# Fitting an antibody to a DUF3892 domain

How does an antibody hold a surface that is part charged and part greasy? The site on this DUF3892 domain-containing protein from Enterobacteriaceae sets arginines beside tyrosines and isoleucines. Arginine tips need water or polar partners, while rings and hydrocarbon chains favor close-fitting cover.

Target sequence: MSTYYVYAVHYDSTHSHIEQLKVAQNGCSFIYWSRQEVVNRIYRRTDEFITAVATGNGNYERGALVIIDPVDGIYYLKTVADWTTRDNLGSLPEY

Starting antibody Fv: VH: EVQLQQSGVELVRAGSSVKMSCKASGYDITKYFTNWVKQRPGQGLEWIGYNYAKEGITAYNEKFKGKTTLTVDKSSSTAYMQLRSLTSEDSAVYFCARDMLLDEPEPREYWGQGTTLTVSS VL: DIQMTQIPSSLSASLGDRVSISCRASQDISKYLNWYQQKPDGTIKLLIYFASILLSGVPSRFSGSGSGTDYSLTISNLEQEDIATYFCQQLFSQAGTFGGGTKLEIK

Here is the predicted structure of the unmutated complex.
């Protein structure tokens, strides 16, 4: 199982759903994956995704585990202990 | 029609190896994970591992590392599981299963019928 | 490994009954839980994923619920075809662990 850090997210035009995530393994180039690709990788247990929390000076620390929360046929991405019914990866930068 | 057809009953001697097959039809075997599951008589199910040929990924349950090798042959649309150094503990029914993609309109898993392995001393 | 404790190990009920099967995980699995049916002939199929989502074609008398560590499968209005062994499986960790199974018989 590989660990990817989530650095930023891209919402749809209505700001309702995450469409794309900016991710990277430690020390690797960024990859831009769709929400569905990330959902599939979590569900299939190939990868884990952890938010990257900026600490300043261009540095990051390990944030929270990203999980799938299915609600009414939609697979939302959220952090552990988040009880919302929408995508919620904390205060990650948007692009 | 999606189907997984497994090889038949295997009778093998302790200490030898066996290679079971799981032939996929009705889908591209490389697009989905092929999982393998063990069921001993009177016991529950144990996940062995999976192979995902599109990305060259294989993962194993720690209990089965060194015991098993999972492969996929795209040209024959067949997944294989090899068990080595067989003991009576390896006597079981072994299933292959295709996982599901959550982005499909009707996600569905498919299971093979199982291969019964009996290891004799 | 995440252990899955499934109870009861066997269950006998009448046609038309409502029964429930319980699975408890050794840690929070965030609803990453499947329910499987294994018919007496050995065939296995997935009934429910993410604790509560029925696969297409599964009868609506099957339902799943739960969160955190505690999950259940409920079968209402039991039918003869429901004779089977039922398994839960957690999918939170890579080594997806199964419960011990519940053998359902109709008396």
């Amino acid at each position: 199982m590989s660990t990817y850090y989530v650095y930023a997210v891209h919402y749809d035009s209505t700001h309702s759903h995450i469409e794309q995530l900016k991710v990277a393994q430690n020390g690797c180039s960024f990859i831009y994956w769709s929400r569905q690709e990330v959902v599939n990788r979590i569900y299939r247990r190939t990868d884990e995704f952890i938010t990257a929390v900026a600490t300043g000076n261009g540095n990051y620390e390990r944030g929270a585990l990203v999980i799938i929360d299915p609600v009414d046929g939609i697979y939302y991405l959220k952090t552990v202990a988040d009880w919302t019914t929408r995508d919620n990866l904390g205060s990650l930068p948007e692009y | 029609e999606v189907q997984l057809q497994q090889s038949g009953v295997e009778l093998v001697r302790a200490g030898s190896s066996v290679k079971m097959s799981c032939k996929a039809s009705g889908y591209d075997i490389t697009k989905y994970f092929t999982n393998w599951v063990k069921q001993r008589p009177g016991q529950g199910l144990e996940w062995i591992g999976y192979n995902y040929a599109k990305e060259g990924i294989t993962a194993y349950n720690e209990k089965f590392k060194g015991k098993t090798t999972l492969t996929v042959d795209k040209s024959s649309s067949t997944a294989y599981m090899q068990l080595r150094s067989l003991t009576s503990e390896d006597s079981a029914v072994y299933f292959c299963a295709r996982d599901m993609l959550l982005d499909e309109p009707e996600p569905r898993e498919y299971w093979g019928q199982g291969t019964t392995l009996t290891v004799s001393s | 490994d995440i252990q899955m404790t499934q109870i009861p190990s066997s269950l006998s009920a009448s046609l038309g009954d409502r029964v429930s099967i319980s699975c408890r995980a050794s840690q929070d699995i965030s609803k990453y839980l499947n329910w499987y049916q294994q018919k007496p002939d050995g065939t296995i199929k997935l009934l429910i994923y993410f604790a509560s989502i029925l696969l297409s074609g599964v009868p609506s008398r099957f339902s799943g619920s739960g969160s955190g560590t505690d999950y259940s499968l409920t079968i209402s209005n039991l039918e003869q075809e429901d004779i089977a062994t039922y398994f839960c499986q957690q999918l939170f960790s890579q080594a997806g662990t199964f419960g011990g199974g519940t053998k359902l018989e109709i008396k």

The site spans a helix carrying Q36, N40, R41, Y43 and R44, the loop after it with R45 and T46, and strand residues including I67, I68 and Y75. Antibody residues are labelled heavy or light, and unlabelled ones belong to the target. Numbering runs sequentially along each chain, without an antibody numbering scheme.

Each round makes one substitution in the baseline, the best design so far. Every structure and binding outcome here is a computational prediction, not a measurement.

## 1. Heavy Y32G

What happens when heavy Y32G strips a side chain from CDR-H1?

Result: The variant is expected to be a much weaker binder. The tyrosine only grazes R44, yet with glycine the complex cannot be modelled reliably. So small a contact hardly explains the loss. The ring may support its own loop, which glycine would leave more flexible.

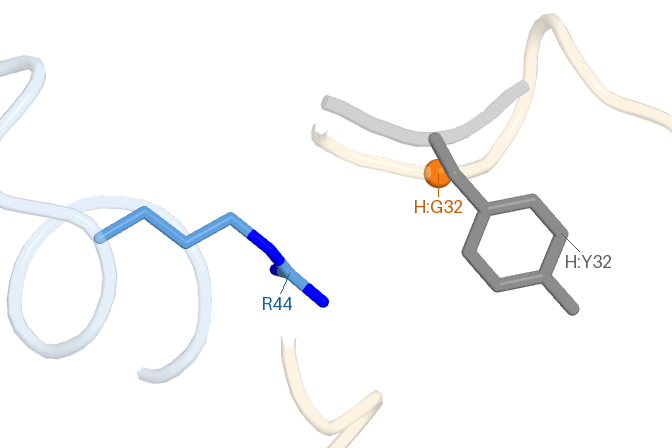
Heavy Y32G near R44, with the old side chain in gray, the new residue in orange and the target in blue. Here and below, any dashes link polar atoms that lie close in one sampled model; the text follows the consensus of the predictions, so the two can differ.

## 2. Light L91A

What does shortening a CDR-L3 leucine with light L91A do?

Result: A far weaker binder is expected. The leucine rests against R45, and the alanine variant has no dependable binding position. Arginine has a hydrocarbon stem beneath its charged tip, and a lone methyl group is probably too short to cover it.

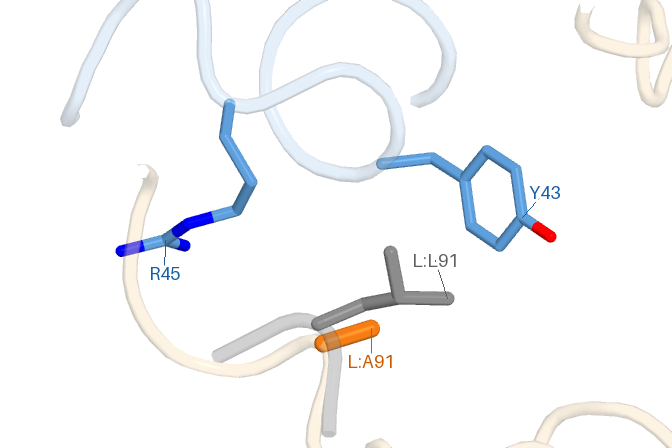
Light L91A with target residues Y43 and R45.

## 3. Light G96E

How does a negative charge in CDR-L3, from light G96E, affect binding?

Result: Expected binding is about the same, so the baseline stays. Glycine barely reaches R45, whereas glutamate lies against it and forms a salt bridge. Heavy I57 also gains contact with T46. The cost of pulling charged groups out of water may cancel what the new pairing earns.

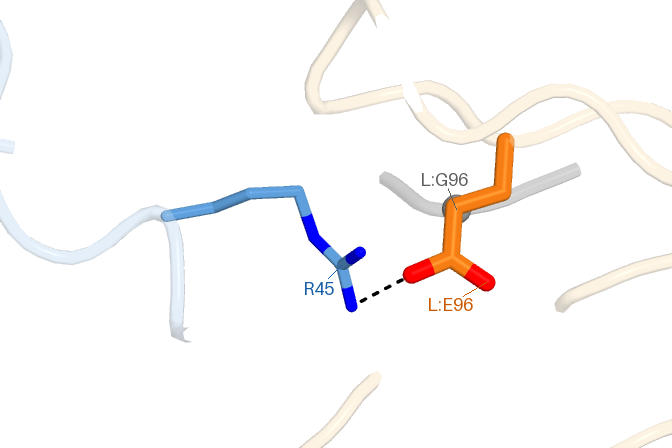
Light G96E beside target R45.

## 4. Heavy L102Y

What follows when heavy L102Y puts an aromatic ring in CDR-H3?

Result: This design is expected to bind much more weakly. The leucine nestles against Y43 and Y75, but with tyrosine no convincing complex emerges. A longer, flatter side chain with a polar tip may not fit where the compact leucine does.

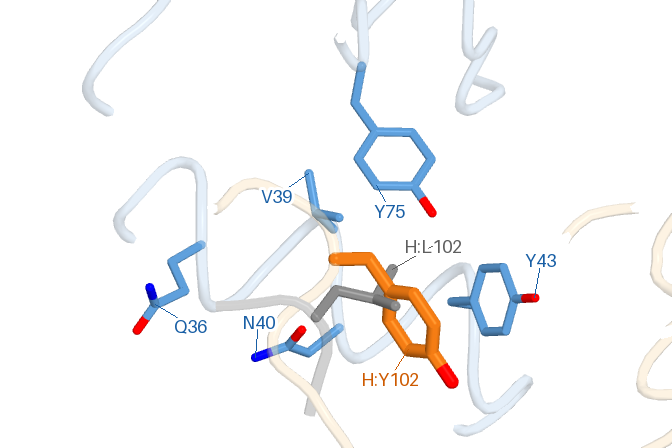
Heavy L102Y among Q36, V39, N40, Y43 and Y75.

## 5. Heavy L102Q

How does a polar amide fare at the same position, with heavy L102Q?

Result: It too is expected to be a far weaker binder. Leucine's packing against Y43 and Y75 gives way to an uncertain arrangement. Glutamine is close to leucine in size, which suggests that this spot needs nonpolar character as well as a suitable shape.

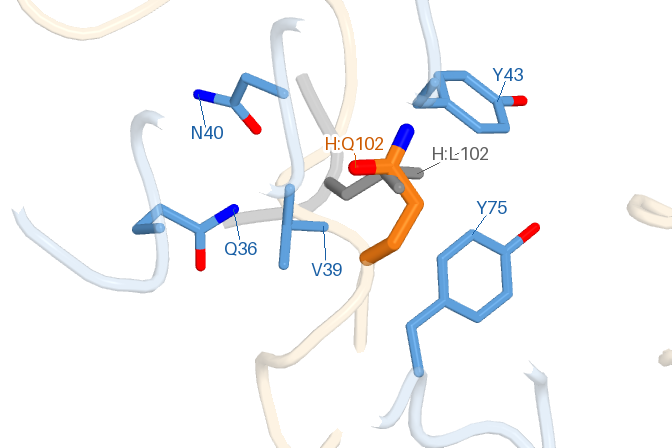
Heavy L102Q with Q36, V39, N40, Y43 and Y75 of the target.

## 6. Light F50G

What is the effect of removing a CDR-L2 ring with light F50G?

Result: The expectation is a weaker binder. The phenylalanine touches Y43, I68, P70 and Y75, spanning the helix and the strands. Glycine has nothing to offer this largely hydrophobic patch, which plausibly explains why the variant cannot be placed with confidence.

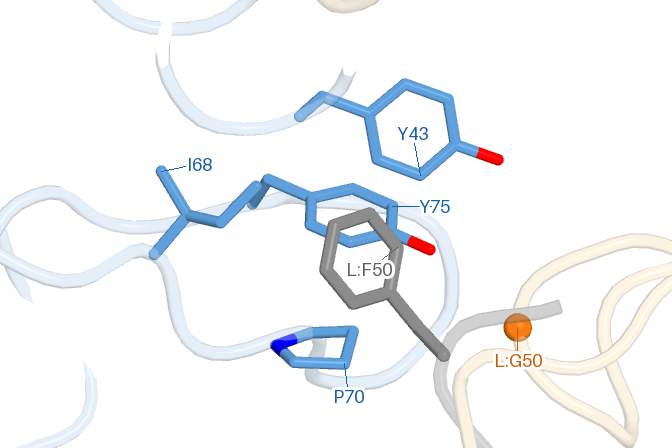
Light F50G facing Y43, I68, P70 and Y75.

## 7. Heavy Y32I

What if heavy Y32I trades the CDR-H1 tyrosine for a branched hydrocarbon?

Result: The variant is expected to be a weaker binder, though the drop is smaller than with glycine. Again, a faint contact with R44 gives way to an unreliable model. Isoleucine may supply some of the tyrosine's support for the loop, but the target contacts cannot confirm this.

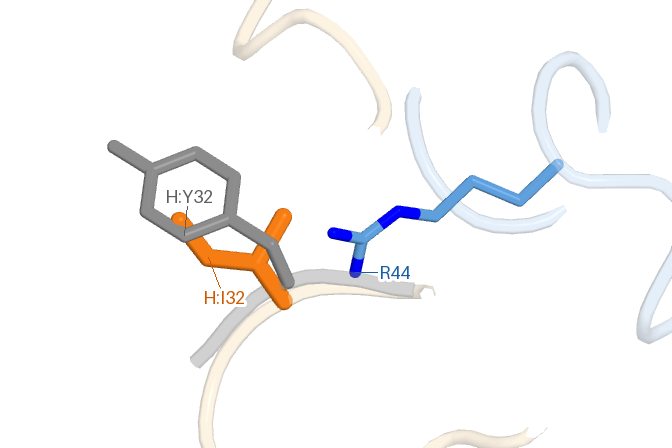
Heavy Y32I near R44, with the variant laid onto the baseline's pose.

## 8. Light G96W

What does the largest side chain do in CDR-L3, introduced by light G96W?

Result: Expected binding is far weaker. Glycine sits at the edge of R45's reach, and the tryptophan variant finds no trustworthy fit. Since glutamate is tolerated, there seems to be room for a flexible side chain but not for a rigid double ring.

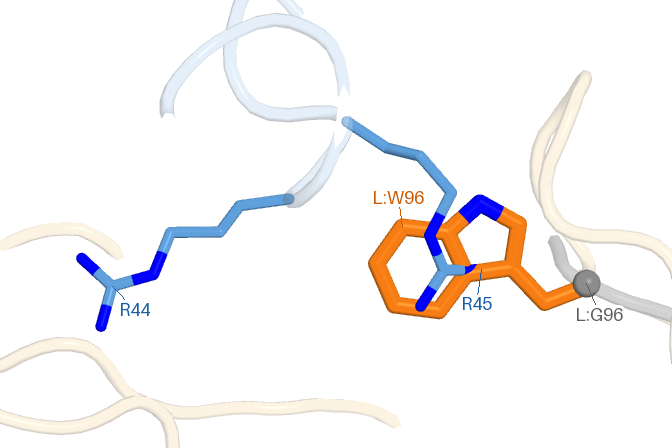
Light G96W near R44 and R45, with the variant superimposed on the baseline's pose.

## 9. Light F92I

How does light F92I, a swap between hydrophobic residues in CDR-L3, turn out?

Result: A much weaker binder is expected. The phenylalanine leans on L65 in a target loop, while the isoleucine variant's placement is uncertain. Isoleucine is shorter and branches near the backbone, so it may fall short of the leucine.

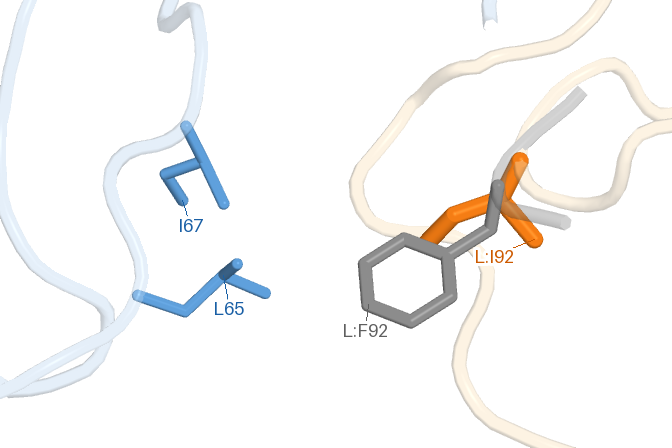
Light F92I with target residues L65 and I67.

## 10. Light F50Y

What difference does one hydroxyl group make in light F50Y?

Result: The design is expected to be a far weaker binder. Tyrosine keeps the ring that fits among Y43, I68, P70 and Y75, yet no reliable complex is predicted. The hydroxyl may crowd the patch or be buried without a partner. With glycine also unfavorable, this position seems to need a closely matched nonpolar shape.

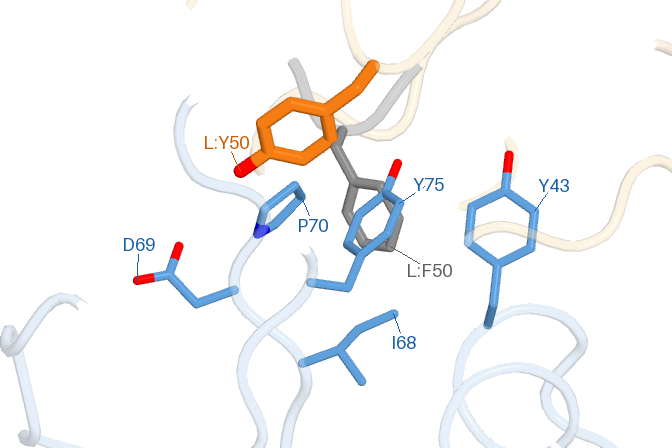
Light F50Y beside Y43, I68, D69, P70 and Y75.

## 11. Light S30H

What comes of enlarging a CDR-L1 serine with light S30H?

Result: The variant is expected to be a stronger binder and becomes the baseline. Serine only brushes I67, but histidine lies against both I67 and V80. Its ring probably covers hydrophobic surface that serine cannot reach, while remaining polar enough for the rim of an interface.

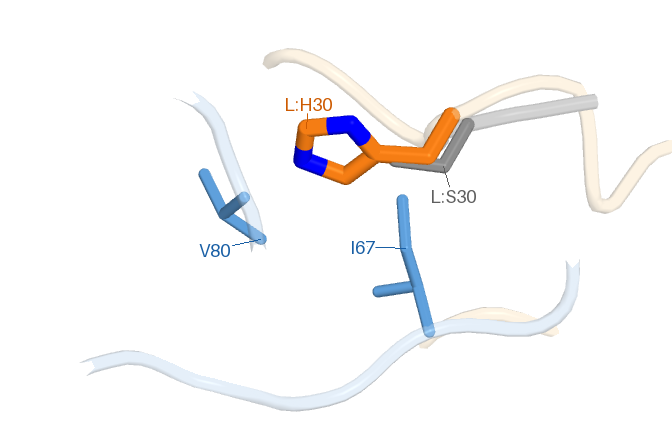
Light S30H next to I67 and V80.

## 12. Heavy R108K

How does heavy R108K, an exchange of positive residues in CDR-H3, affect the new baseline?

Result: Binding is expected to be essentially unchanged, and the substitution is not kept. Neither side chain makes lasting contact with the target. Elsewhere, the backbone of light S93 gains a hydrogen bond to R45, with no evident benefit.

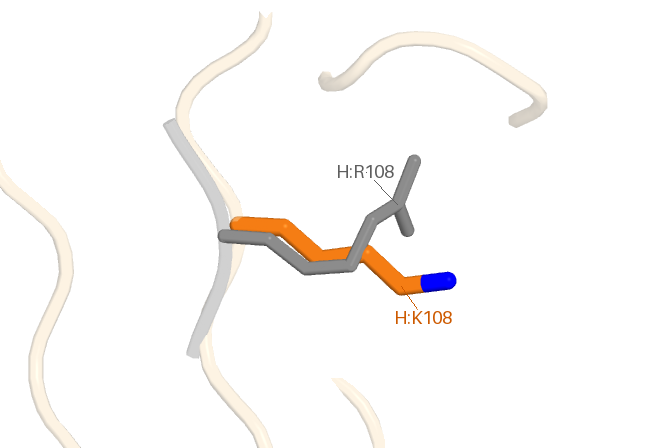
Heavy R108K, with no target residue close enough to be drawn.

## 13. Heavy L102A

What happens when heavy L102A cuts the CDR-H3 leucine back to a methyl group?

Result: The outcome is a much weaker expected binder. Leucine's contacts with Y43 and Y75 are replaced by no dependable arrangement, perhaps because alanine leaves a gap. Larger, more polar and smaller replacements all fare poorly, suggesting that leucine's size and greasiness both matter.

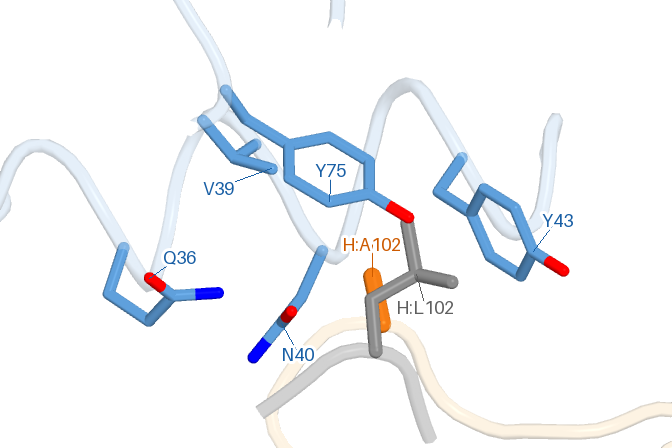
Heavy L102A among Q36, V39, N40, Y43 and Y75.

## 14. Heavy D103S

What does removing a negative charge from CDR-H3 with heavy D103S do?

Result: This design is expected to be a stronger binder, so it carries forward alongside light S30H. Serine touches Q36 just as aspartate does. Elsewhere, R44 loses its salt bridge with heavy D99 and gains one with heavy E55, while heavy Y50 meets T46. A neutral side chain may be cheaper to bury against Q36, though the gain could also come from these shifts.

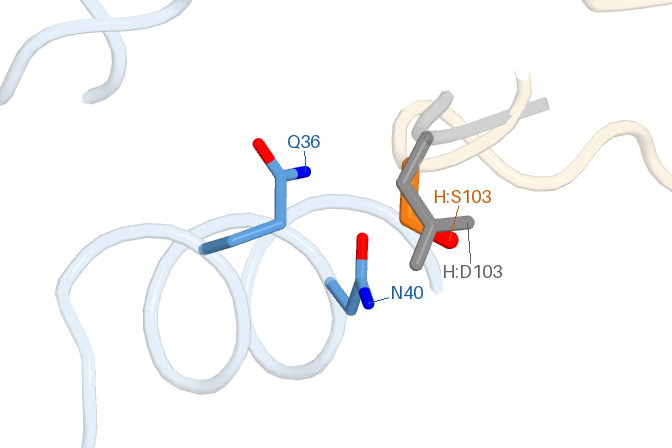
Heavy D103S with target residues Q36 and N40.

## 15. Light Y32N

How does a small amide compare with a CDR-L1 tyrosine in light Y32N?

Result: The variant is expected to be a weaker binder. The tyrosine covers I42 and I67 and hydrogen-bonds to the backbone of I68. Asparagine keeps no persistent contact, and the backbone of light Q94 loses its hydrogen bond to R45. Although asparagine can form hydrogen bonds, it apparently lacks the reach for this one.

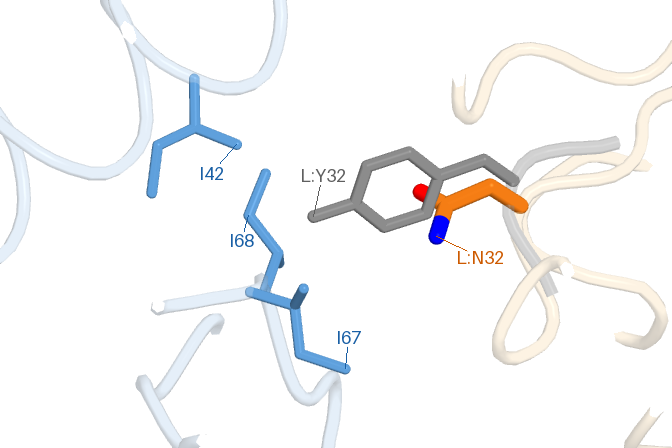
Light Y32N near I42, I67 and I68.

## 16. Light F92I

How does light F92I behave on the updated baseline?

Result: Expected binding is weaker, though less sharply than in round 9. Isoleucine fails to maintain phenylalanine's contact with L65, and heavy Y50 loses touch with T46. A loss in both backgrounds supports the idea that the ring's reach matters.

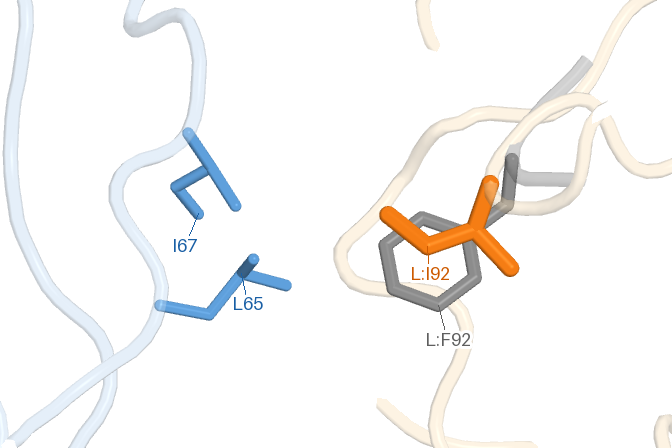
Light F92I on the updated baseline, with L65 and I67.

## 17. Heavy F33V

What is the effect of trading a CDR-H1 ring for valine with heavy F33V?

Result: A stronger binder is expected, and the substitution is kept. Phenylalanine touches R44 and T46, whereas valine touches only R44. However, heavy Y50 now rests on R45, heavy L101 meets N40, and heavy S103 hydrogen-bonds to N40. The smaller side chain may let neighboring loops settle closer to the target.

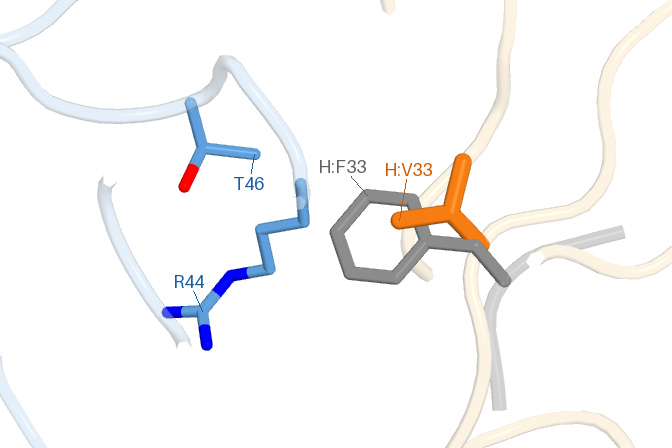
Heavy F33V beside R44 and T46.

## What this target wants

The best design combines light S30H, heavy D103S and heavy F33V. It is expected to be a much stronger binder than the starting antibody, and its interface is modelled with confidence.

Final antibody Fv: VH: EVQLQQSGVELVRAGSSVKMSCKASGYDITKYVTNWVKQRPGQGLEWIGYNYAKEGITAYNEKFKGKTTLTVDKSSSTAYMQLRSLTSEDSAVYFCARDMLLSEPEPREYWGQGTTLTVSS VL: DIQMTQIPSSLSASLGDRVSISCRASQDIHKYLNWYQQKPDGTIKLLIYFASILLSGVPSRFSGSGSGTDYSLTISNLEQEDIATYFCQQLFSQAGTFGGGTKLEIK

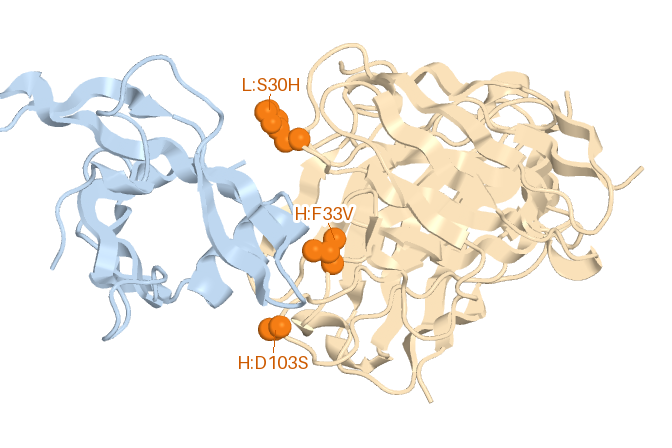
The final complex, with the target in pale blue, the antibody in pale orange and the substituted side chains as orange spheres.

The predictions favor closely fitted nonpolar side chains around Y43 and Y75: leucine at heavy 102 and phenylalanine at light 50. Along the neighboring surface, they favor tyrosine at light 32 for packing and a backbone hydrogen bond, phenylalanine at light 92 to reach L65, and histidine at light 30 to cover I67 and V80.

Along the helix and its following loop, they favor a compact valine at heavy 33, a neutral serine at heavy 103 and leucine against R45 at light 91. Heavy Y32 is worth keeping despite its slight contact. Heavy E55 pairs with R41 and R44 in the final model, though no round tests it directly.

The predictions disfavor shrinking the hydrophobic anchors, adding polar groups at heavy 102 or light 50, and placing a bulky ring at light 96. An extra salt bridge to R45 brings no expected gain, so even among these arginines, fit appears to count for more than added charge.